The binder covered a mostly helical surface of a bacterial four helix bundle protein, where a patch of leucine, isoleucine, methionine and phenylalanine lay among lysines, glutamates, serines and asparagines. The starting design, a 64-residue minibinder, met this surface mainly through its second helix. All structures here were computed, and the binding outcomes were predicted from them rather than measured.

Target sequence: MGVSIVSKTNFKELKIWQIAKDIAVDVYKITDSSSIKNDFSLRDQMRRAAVSIASNIAEGNDRESNKEFIRFLYISKGSCSELITQLMIAKEIGYIGSIEADALEEKIQKASQMIGSLIKSLYKLVNE

Starting binder sequence: MSPEELAQVVIQLAKGSDPENDDALEVYASWIYVRLKRDFGLNGITIDEVRELVKKAIAINKAQ

In silico complex, binder last:
């Protein structure tokens, strides 16, 4: 069970990864319903941004260097901001209802804050 | 990651952390948990145990 190759998937136990994965699932669900499902451009952009949050956390974790992890965590935070922007656009043009959009935005902001918290702590370690 | 580097991270977390901030605690505990299992082979430890250790470290550091 504990072969070295399999240990590379331990990112699944990171809280920030779990939340990011849940956000990506939520984005797929919300963009597969309502009027947004037929706007392939915005739908696909939102899905790519959402998946990128979790993917970069996982990739950074597998790099093993704390400096590399920080770099990928910053990329994940950038994807959070991108996704929030796209979500607000979708909300304002009427593709996504306010209740659903606001709940998802809160989840994304919380994930971004949690990622930032880890960056801050790791940044001190790398630079000191 | 070395044991010394992990110890430094725990010390920095204890210095800058608020034990009442549950989100920060969960992020730190899960990251330390992953590192303990991956880098030190501590497969018997649970995430709950790590969370409690991190909370204690923060409280001890705050008490000076």
């Amino acid at each position: 069970m504990g072969v070295s190759i399999v240990s590379k998937t331990n990112f699944k136990e990171l809280k920030i990864w779990q939340i990011a994965k849940d956000i990506a699932v939520d984005v797929y669900k919300i963009t597969d319903s309502s009027s947004i499902k037929n706007d392939f451009s915005l739908r696909d952009q939102m899905r790519r941004a959402a998946v990128s949050i979790a993917s970069n956390i996982a990739e950074g974790n597998d790099r093993e260097s704390n400096k590399e992890f920080i770099r990928f965590l910053y990329i994940s935070k950038g994807s959070c901001s991108e996704l929030i922007t796209q979500l607000m656009i979708a909300k304002e043009i009427g593709y996504i209802g306010s209740i659903e959009a606001d709940a998802l935005e809160e989840k994304i902001q919380k994930a971004s804050q949690m990622i930032g918290s880890l960056i801050k702590s790791l940044y001190k370690l790398v630079n000191e | 990651m070395s044991p010394e580097e992990l110890a430094q991270v725990v010390i920095q977390l204890a210095k800058g952390s608020d034990p009442e901030n549950d989100d920060a605690l969960e992020v730190y505990a899960s990251w330390i948990y992953v590192r303990l299992k991956r880098d030190f082979g501590l497969n018997g430890i649970t995430i709950d145990e790590v969370r409690e250790l991190v909370k204690k470290a923060i409280a001890i550091n705050k008490a000076q």

## Mutant 1: E26R

Binder E26, on the second helix, rested against target K15. With E26R, predicted affinity declined sharply from the starting design. The mutant could not be placed on the target with confidence, so its contacts were unknown. Replacing a negative charge with a positive one beside a lysine plausibly caused repulsion, and E26 was retained.

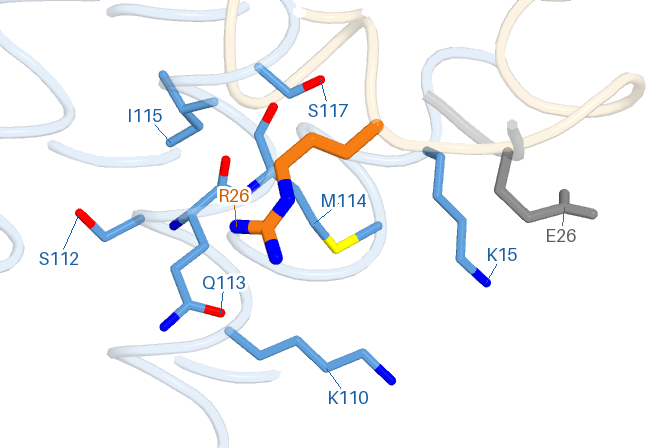
E26R laid onto the earlier pose near target K15, K110 and M114, with the old side chain gray, the new one orange and target residues blue. In every panel, a dashed line is a polar contact in that particular model; the text follows the consensus of the predictions, so the two can differ.

## Mutant 2: A24S

Binder A24, also on the second helix, only grazed target S117. The binding outlook for A24S was likely neutral. Serine grazed the same residue, its hydroxyl apparently finding no useful partner, while binder K37 lost its salt bridge to target E13. The substitution was not kept.

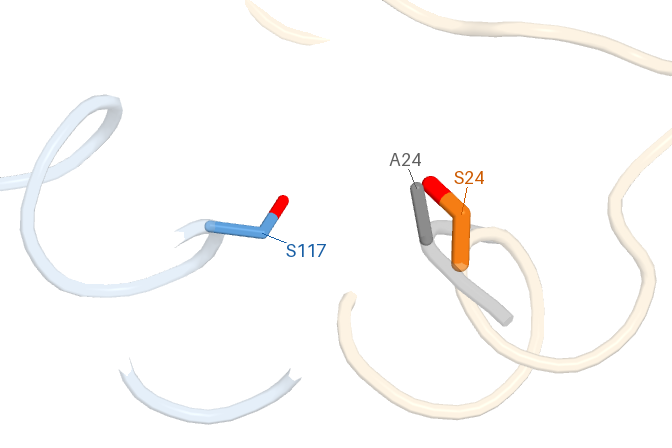
A24S beside target S117.

## Mutant 3: R35L

Farther along that helix, binder R35 formed a hydrogen bond with target N66. Carrying R35L, the binder was predicted to bind like the starting design. Leucine made no lasting target contact, but binder R38 settled against target E64. The hydrogen bond seemed either dispensable or compensated for, and the starting design remained the best design so far.

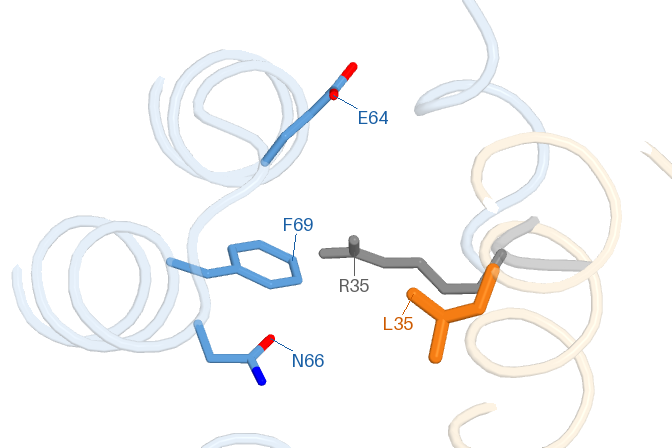
R35L near target E64, N66 and F69.

## Mutant 4: D23T/R38M

These substitutions lay toward opposite ends of the second helix. Binder D23 contacted target M114 and formed a salt bridge with K110, while binder R38 hydrogen-bonded to the backbone of target N61. Predicted affinity fell steeply with D23T/R38M, and no reliable complex emerged. Losing polar anchors at both ends may have unsettled the helix, but neither substitution could be blamed alone. Both were dropped.

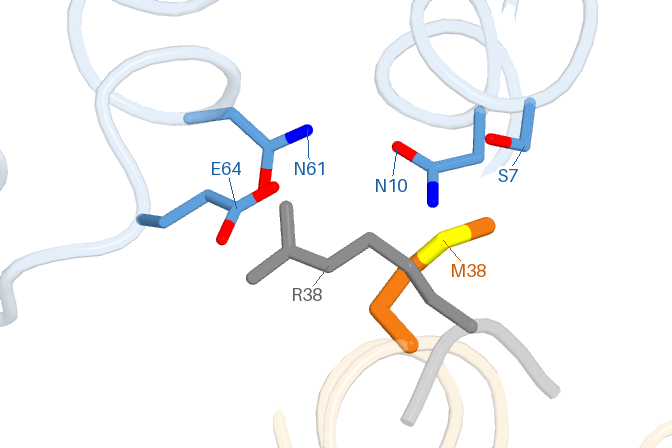
R38M laid onto the earlier pose near target S7, N10, N61 and E64.

## Mutant 5: V34F

Binder V34, on the second helix, nestled against target N10, E13 and L14. The binding outlook for V34F was likely negative. Phenylalanine kept target N10 and L14 but exchanged E13 for N61. Distant contacts shifted too: binder W31 replaced V9 against target L125, and binder K15 gained a salt bridge to target E128. The ring may have been bulky enough to tilt the binder, and valine stayed.

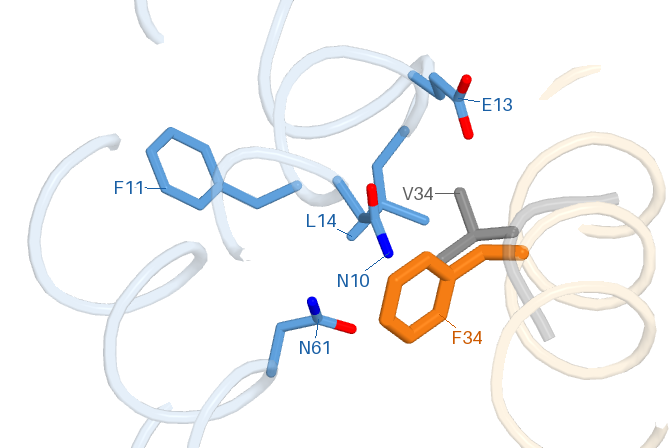
V34F among target N10, E13, L14 and N61.

## Mutant 6: V27A

Binder V27 pointed from the second helix into target I16, M114 and L118. Carrying V27A, the binder was predicted to bind better than the starting design. Alanine retained only M114, while binder W31 took over from V9 against target L125. A smaller side chain may have let the helix sit more comfortably, although the W31 shift alone was no explanation, since V34F had produced it too. This became the best design so far.

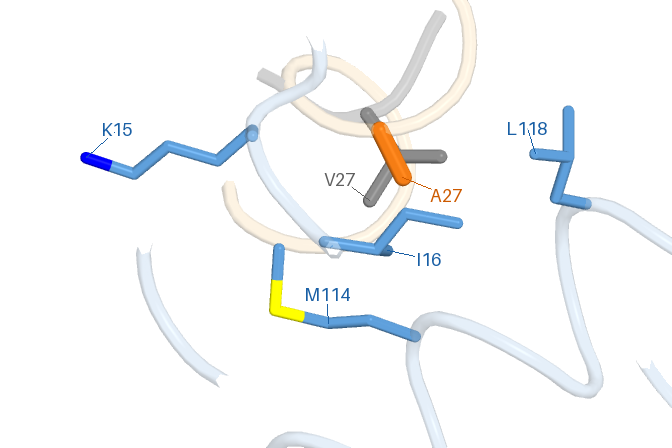
V27A facing target I16, M114 and L118.

## Mutant 7: K15L/E20F

Binder K15, on the first helix, brushed target K124, and binder E20, in the following loop, brushed target S117. With K15L/E20F, predicted affinity dropped far below that of the V27A design. Leucine only skimmed target K124 and E128, and phenylalanine skimmed target S121. These faint contacts did not explain so large a loss, though leaving hydrophobic groups exposed could have contributed. Neither substitution was kept.

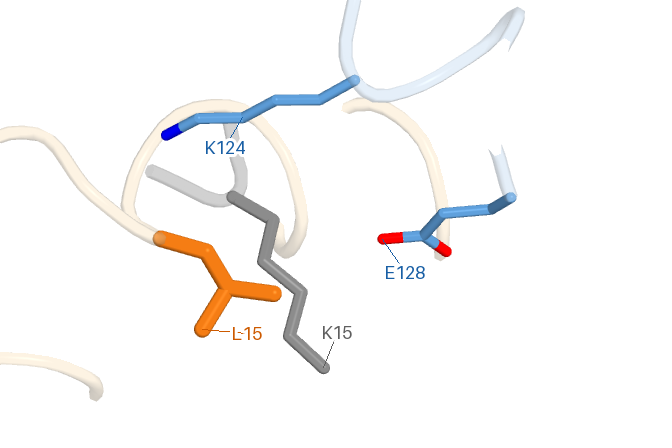
K15L near target K124 and E128, with the old binder laid onto the new pose.

## Mutant 8: Y33L

Binder Y33, on the second helix, lay against target E13. The binding outlook for Y33L was likely positive. Leucine preserved that contact, and binder K37, a helical turn away, now packed against E13 as well. Removing the broad ring perhaps gave the lysine room to approach its salt-bridge partner. Y33L joined V27A in the best design so far.

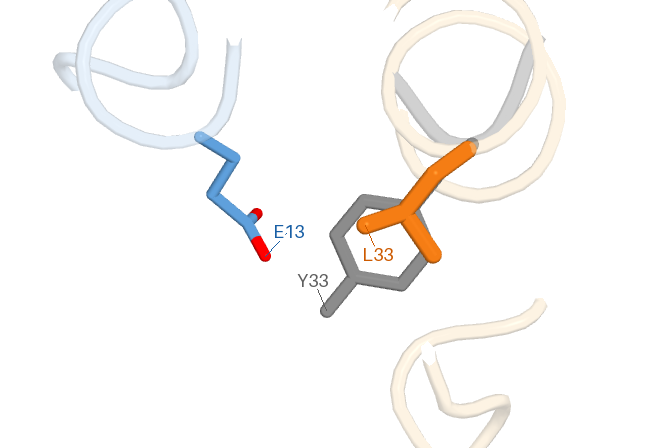
Y33L beside target E13.

## Mutant 9: L42P

Binder L42 sat in the loop after the second helix, without a persistent target contact. Carrying L42P, the binder was expected to bind far worse than the best design so far. Proline just reached target I5, and binder L33 lost contact with target E13. Because proline restricts the backbone and lacks an amide hydrogen, it may have distorted the loop and moved the helix. Leucine was retained.

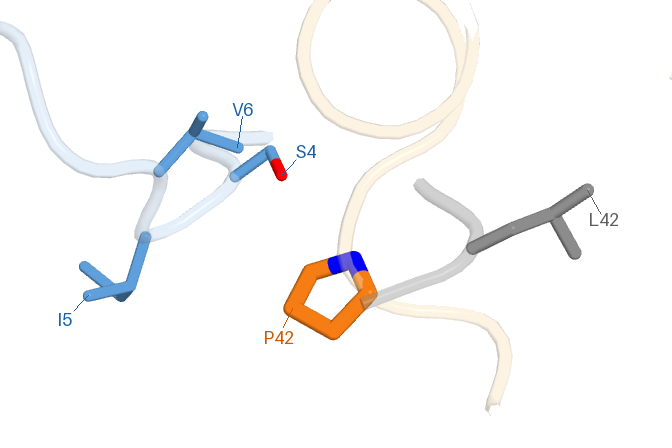
L42P near target S4, I5 and V6.

## Mutant 10: S17A/F40Y

Binder S17, in the loop between the first two helices, lightly touched target S121, while binder F40, late in the second helix, had no regular target partner. Predicted affinity improved with S17A/F40Y. Neither position gained a contact, but the backbone of binder G16 now hydrogen-bonded to target S121. Binder D23 stopped packing against target K110, though their salt bridge survived. A subtle loop adjustment may have helped, but the credit could not be divided. Both substitutions entered the best design so far.

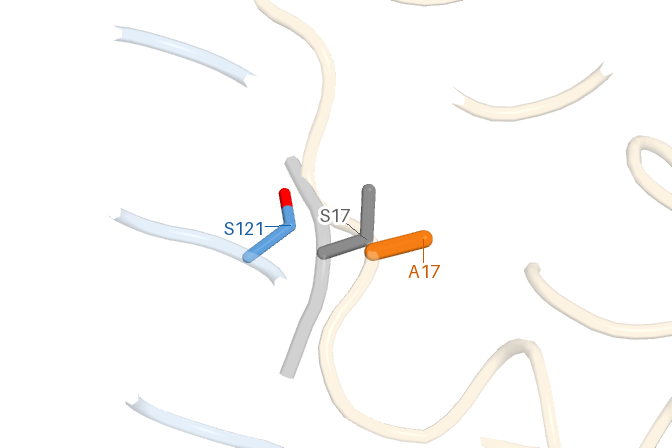
S17A beside target S121.

## Mutant 11: D23E

Binder D23 still paired with target K110 and leaned on M114. The binding outlook for D23E was likely neutral. The longer glutamate kept both interactions and added packing against K110. A flexible lysine could probably accommodate either acid, so the extra reach offered little, and aspartate stayed.

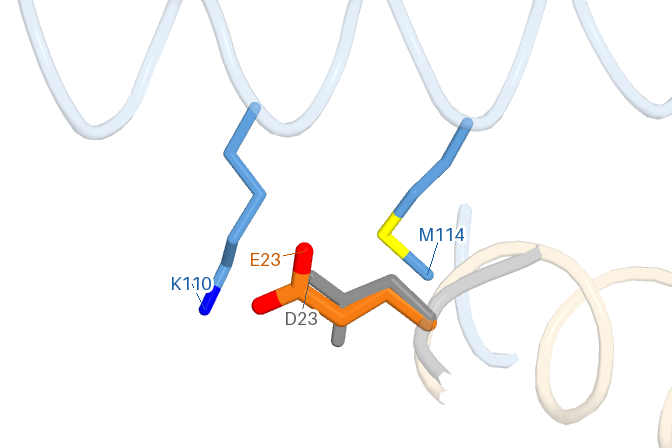
D23E beside target K110 and M114.

## Mutant 12: G16Q

Binder G16 linked the loop to target S121 through its backbone hydrogen bond. Carrying G16Q, the binder was predicted to bind worse than the best design so far. Glutamine lay against target K124 and L125, but the hydrogen bond disappeared. Glycine permits backbone angles that other residues adopt poorly, and this loop may have needed that freedom. G16 was retained.

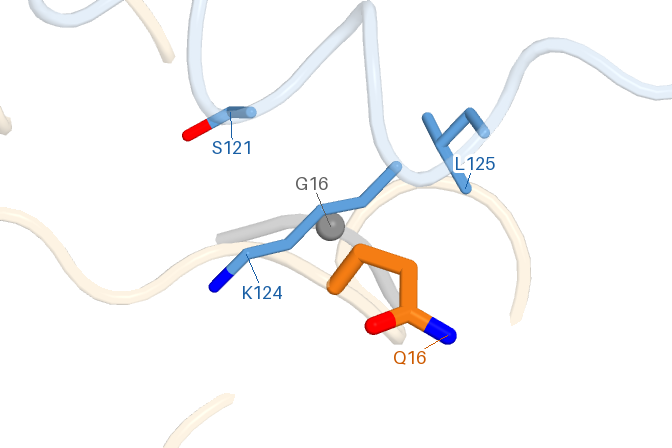
G16Q near target S121, K124 and L125.

## Mutant 13: D18E

In the same loop, binder D18 made glancing contact with target S121 and K124. With D18E, predicted affinity showed no real departure from the best design so far. Glutamate reached far enough to form a salt bridge with K124. Exposed charge pairs compete with water, which may explain why this one brought no clear benefit. It was not carried forward.

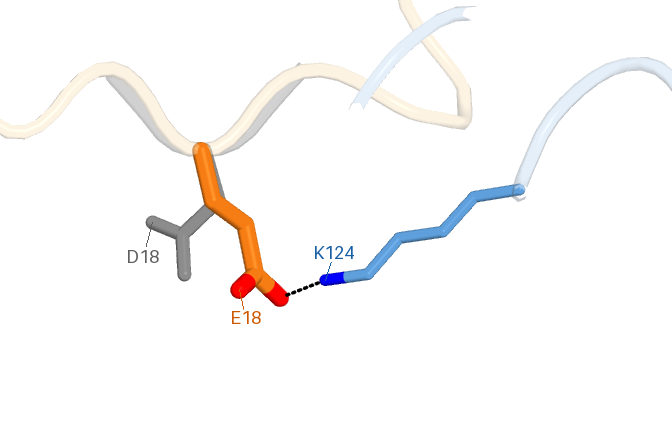
D18E beside target K124.

## Mutant 14: D23Q

This substitution removed the charge from binder D23, which paired with target K110 and touched M114. The binding outlook for D23Q was likely neutral. Glutamine packed against both residues without a salt bridge, suggesting that the charge was not essential. That cast some suspicion on R38M in the earlier pair, although threonine, which suits helices poorly, could also have hurt. Aspartate again stayed.

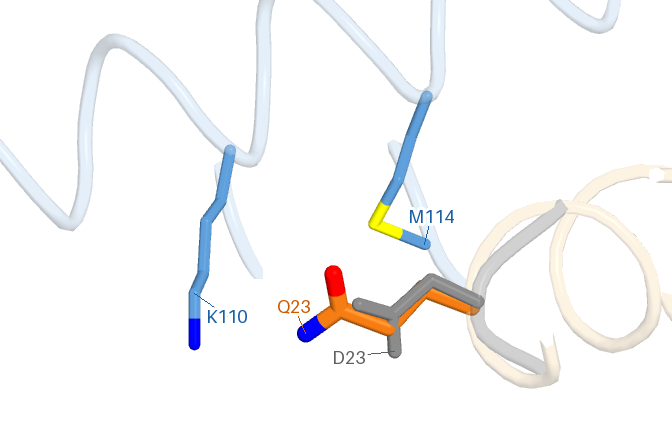
D23Q beside target K110 and M114.

## Mutant 15: K15G

Binder K15, at the end of the first helix, now grazed target L125 and E128. Carrying K15G, the binder was expected to bind worse than the best design so far. Glycine held no target contact, and the backbone hydrogen bond of binder G16 switched from target S121 to K124. Lysine may have helped position the helix end and loop, an idea also compatible with K15L/E20F. It was retained.

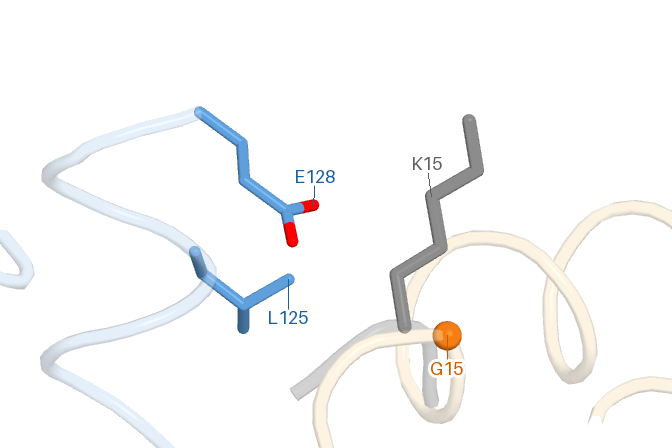
K15G near target L125 and E128.

## Mutant 16: D18L/L33K

Binder D18 brushed target S121 and K124, while binder L33 rested on target E13. Predicted affinity declined with D18L/L33K. The new leucine packed against target K120 and K124, and the new lysine formed a salt bridge with E13. Removing an acid near target lysines, or crowding positive charge beside binder K37, might have outweighed those gains. The effects could not be separated, and both substitutions were dropped.

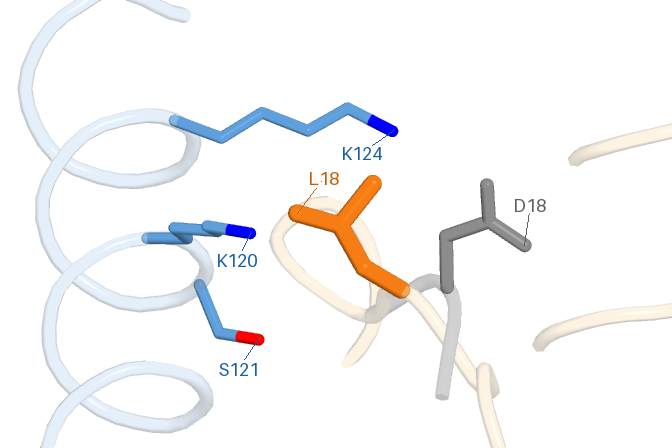
D18L near target K120, S121 and K124.

## Mutant 17: E20D

Binder loop residue E20 now only just reached target K120. The binding outlook for E20D was likely neutral. The shorter aspartate kept the negative charge but lost that marginal contact, which had probably contributed little. The best design so far was unchanged.

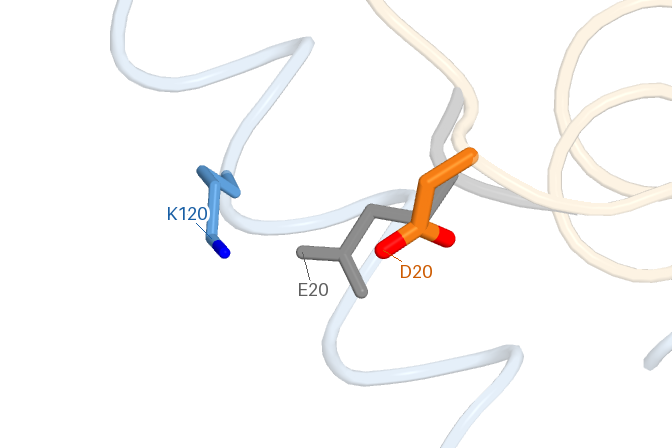
E20D near target K120.

## Mutant 18: S30W/K37H

On the second helix, binder S30 fitted against target L14 and K15 and hydrogen-bonded to the latter's backbone. Binder K37 packed against target E13 and formed a salt bridge with it. Carrying S30W/K37H, the binder was predicted to bind far worse than the best design so far.

Tryptophan contacted target E13 and K15 but lost L14 and the backbone bond. Histidine touched target T9 and replaced the salt bridge with a hydrogen bond, while binder L33 lost contact with E13. Crowding at position 30, weaker charge pairing at 37, or both could have been responsible. Neither substitution was kept.

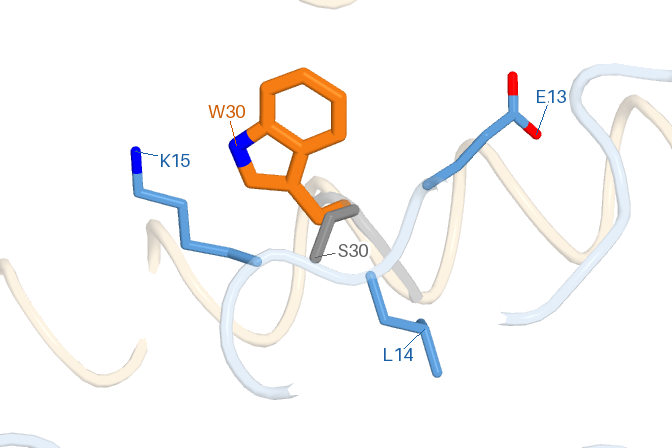
S30W beside target E13, L14 and K15.

## The final design and what the target favored

The best design overall was mutant 10, which carried S17A/V27A/Y33L/F40Y. It was predicted to bind far better than the starting design, and its interface was modelled with confidence.

Final binder sequence: MSPEELAQVVIQLAKGADPENDDALEAYASWILVRLKRDYGLNGITIDEVRELVKKAIAINKAQ

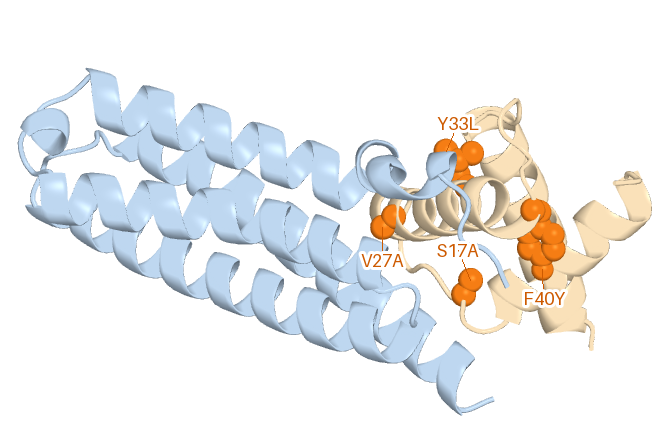
The final complex, with the target pale blue, the binder pale orange and side chains that differ from the start as orange spheres.

The predictions favored a binder whose second helix carried the interface. At its center, the large aromatic W31 covered target L14, F69, L118, L122 and L125, and binder Y28 met target L118 and S121, although neither was varied. Nearby binder positions preferred modest hydrophobic side chains: alanine over valine at 27, leucine over tyrosine at 33, and valine over phenylalanine at 34.

Around that center, the favored design kept an acid at binder position 26 beside target K15. Binder S30 and R38 hydrogen-bonded to the target backbone and binder K37 paired with target E13, though these were changed only in double mutants. Position 23 accepted aspartate, glutamate or glutamine, and position 35 tolerated leucine. Outside that helix, the predictions favored retaining binder K15 and G16. They argued against positive charge at 26, a bulky ring at 34 and proline at 42, and, less certainly, against tryptophan at 30 or hydrophobic replacements for the charged residues in and beside the first loop.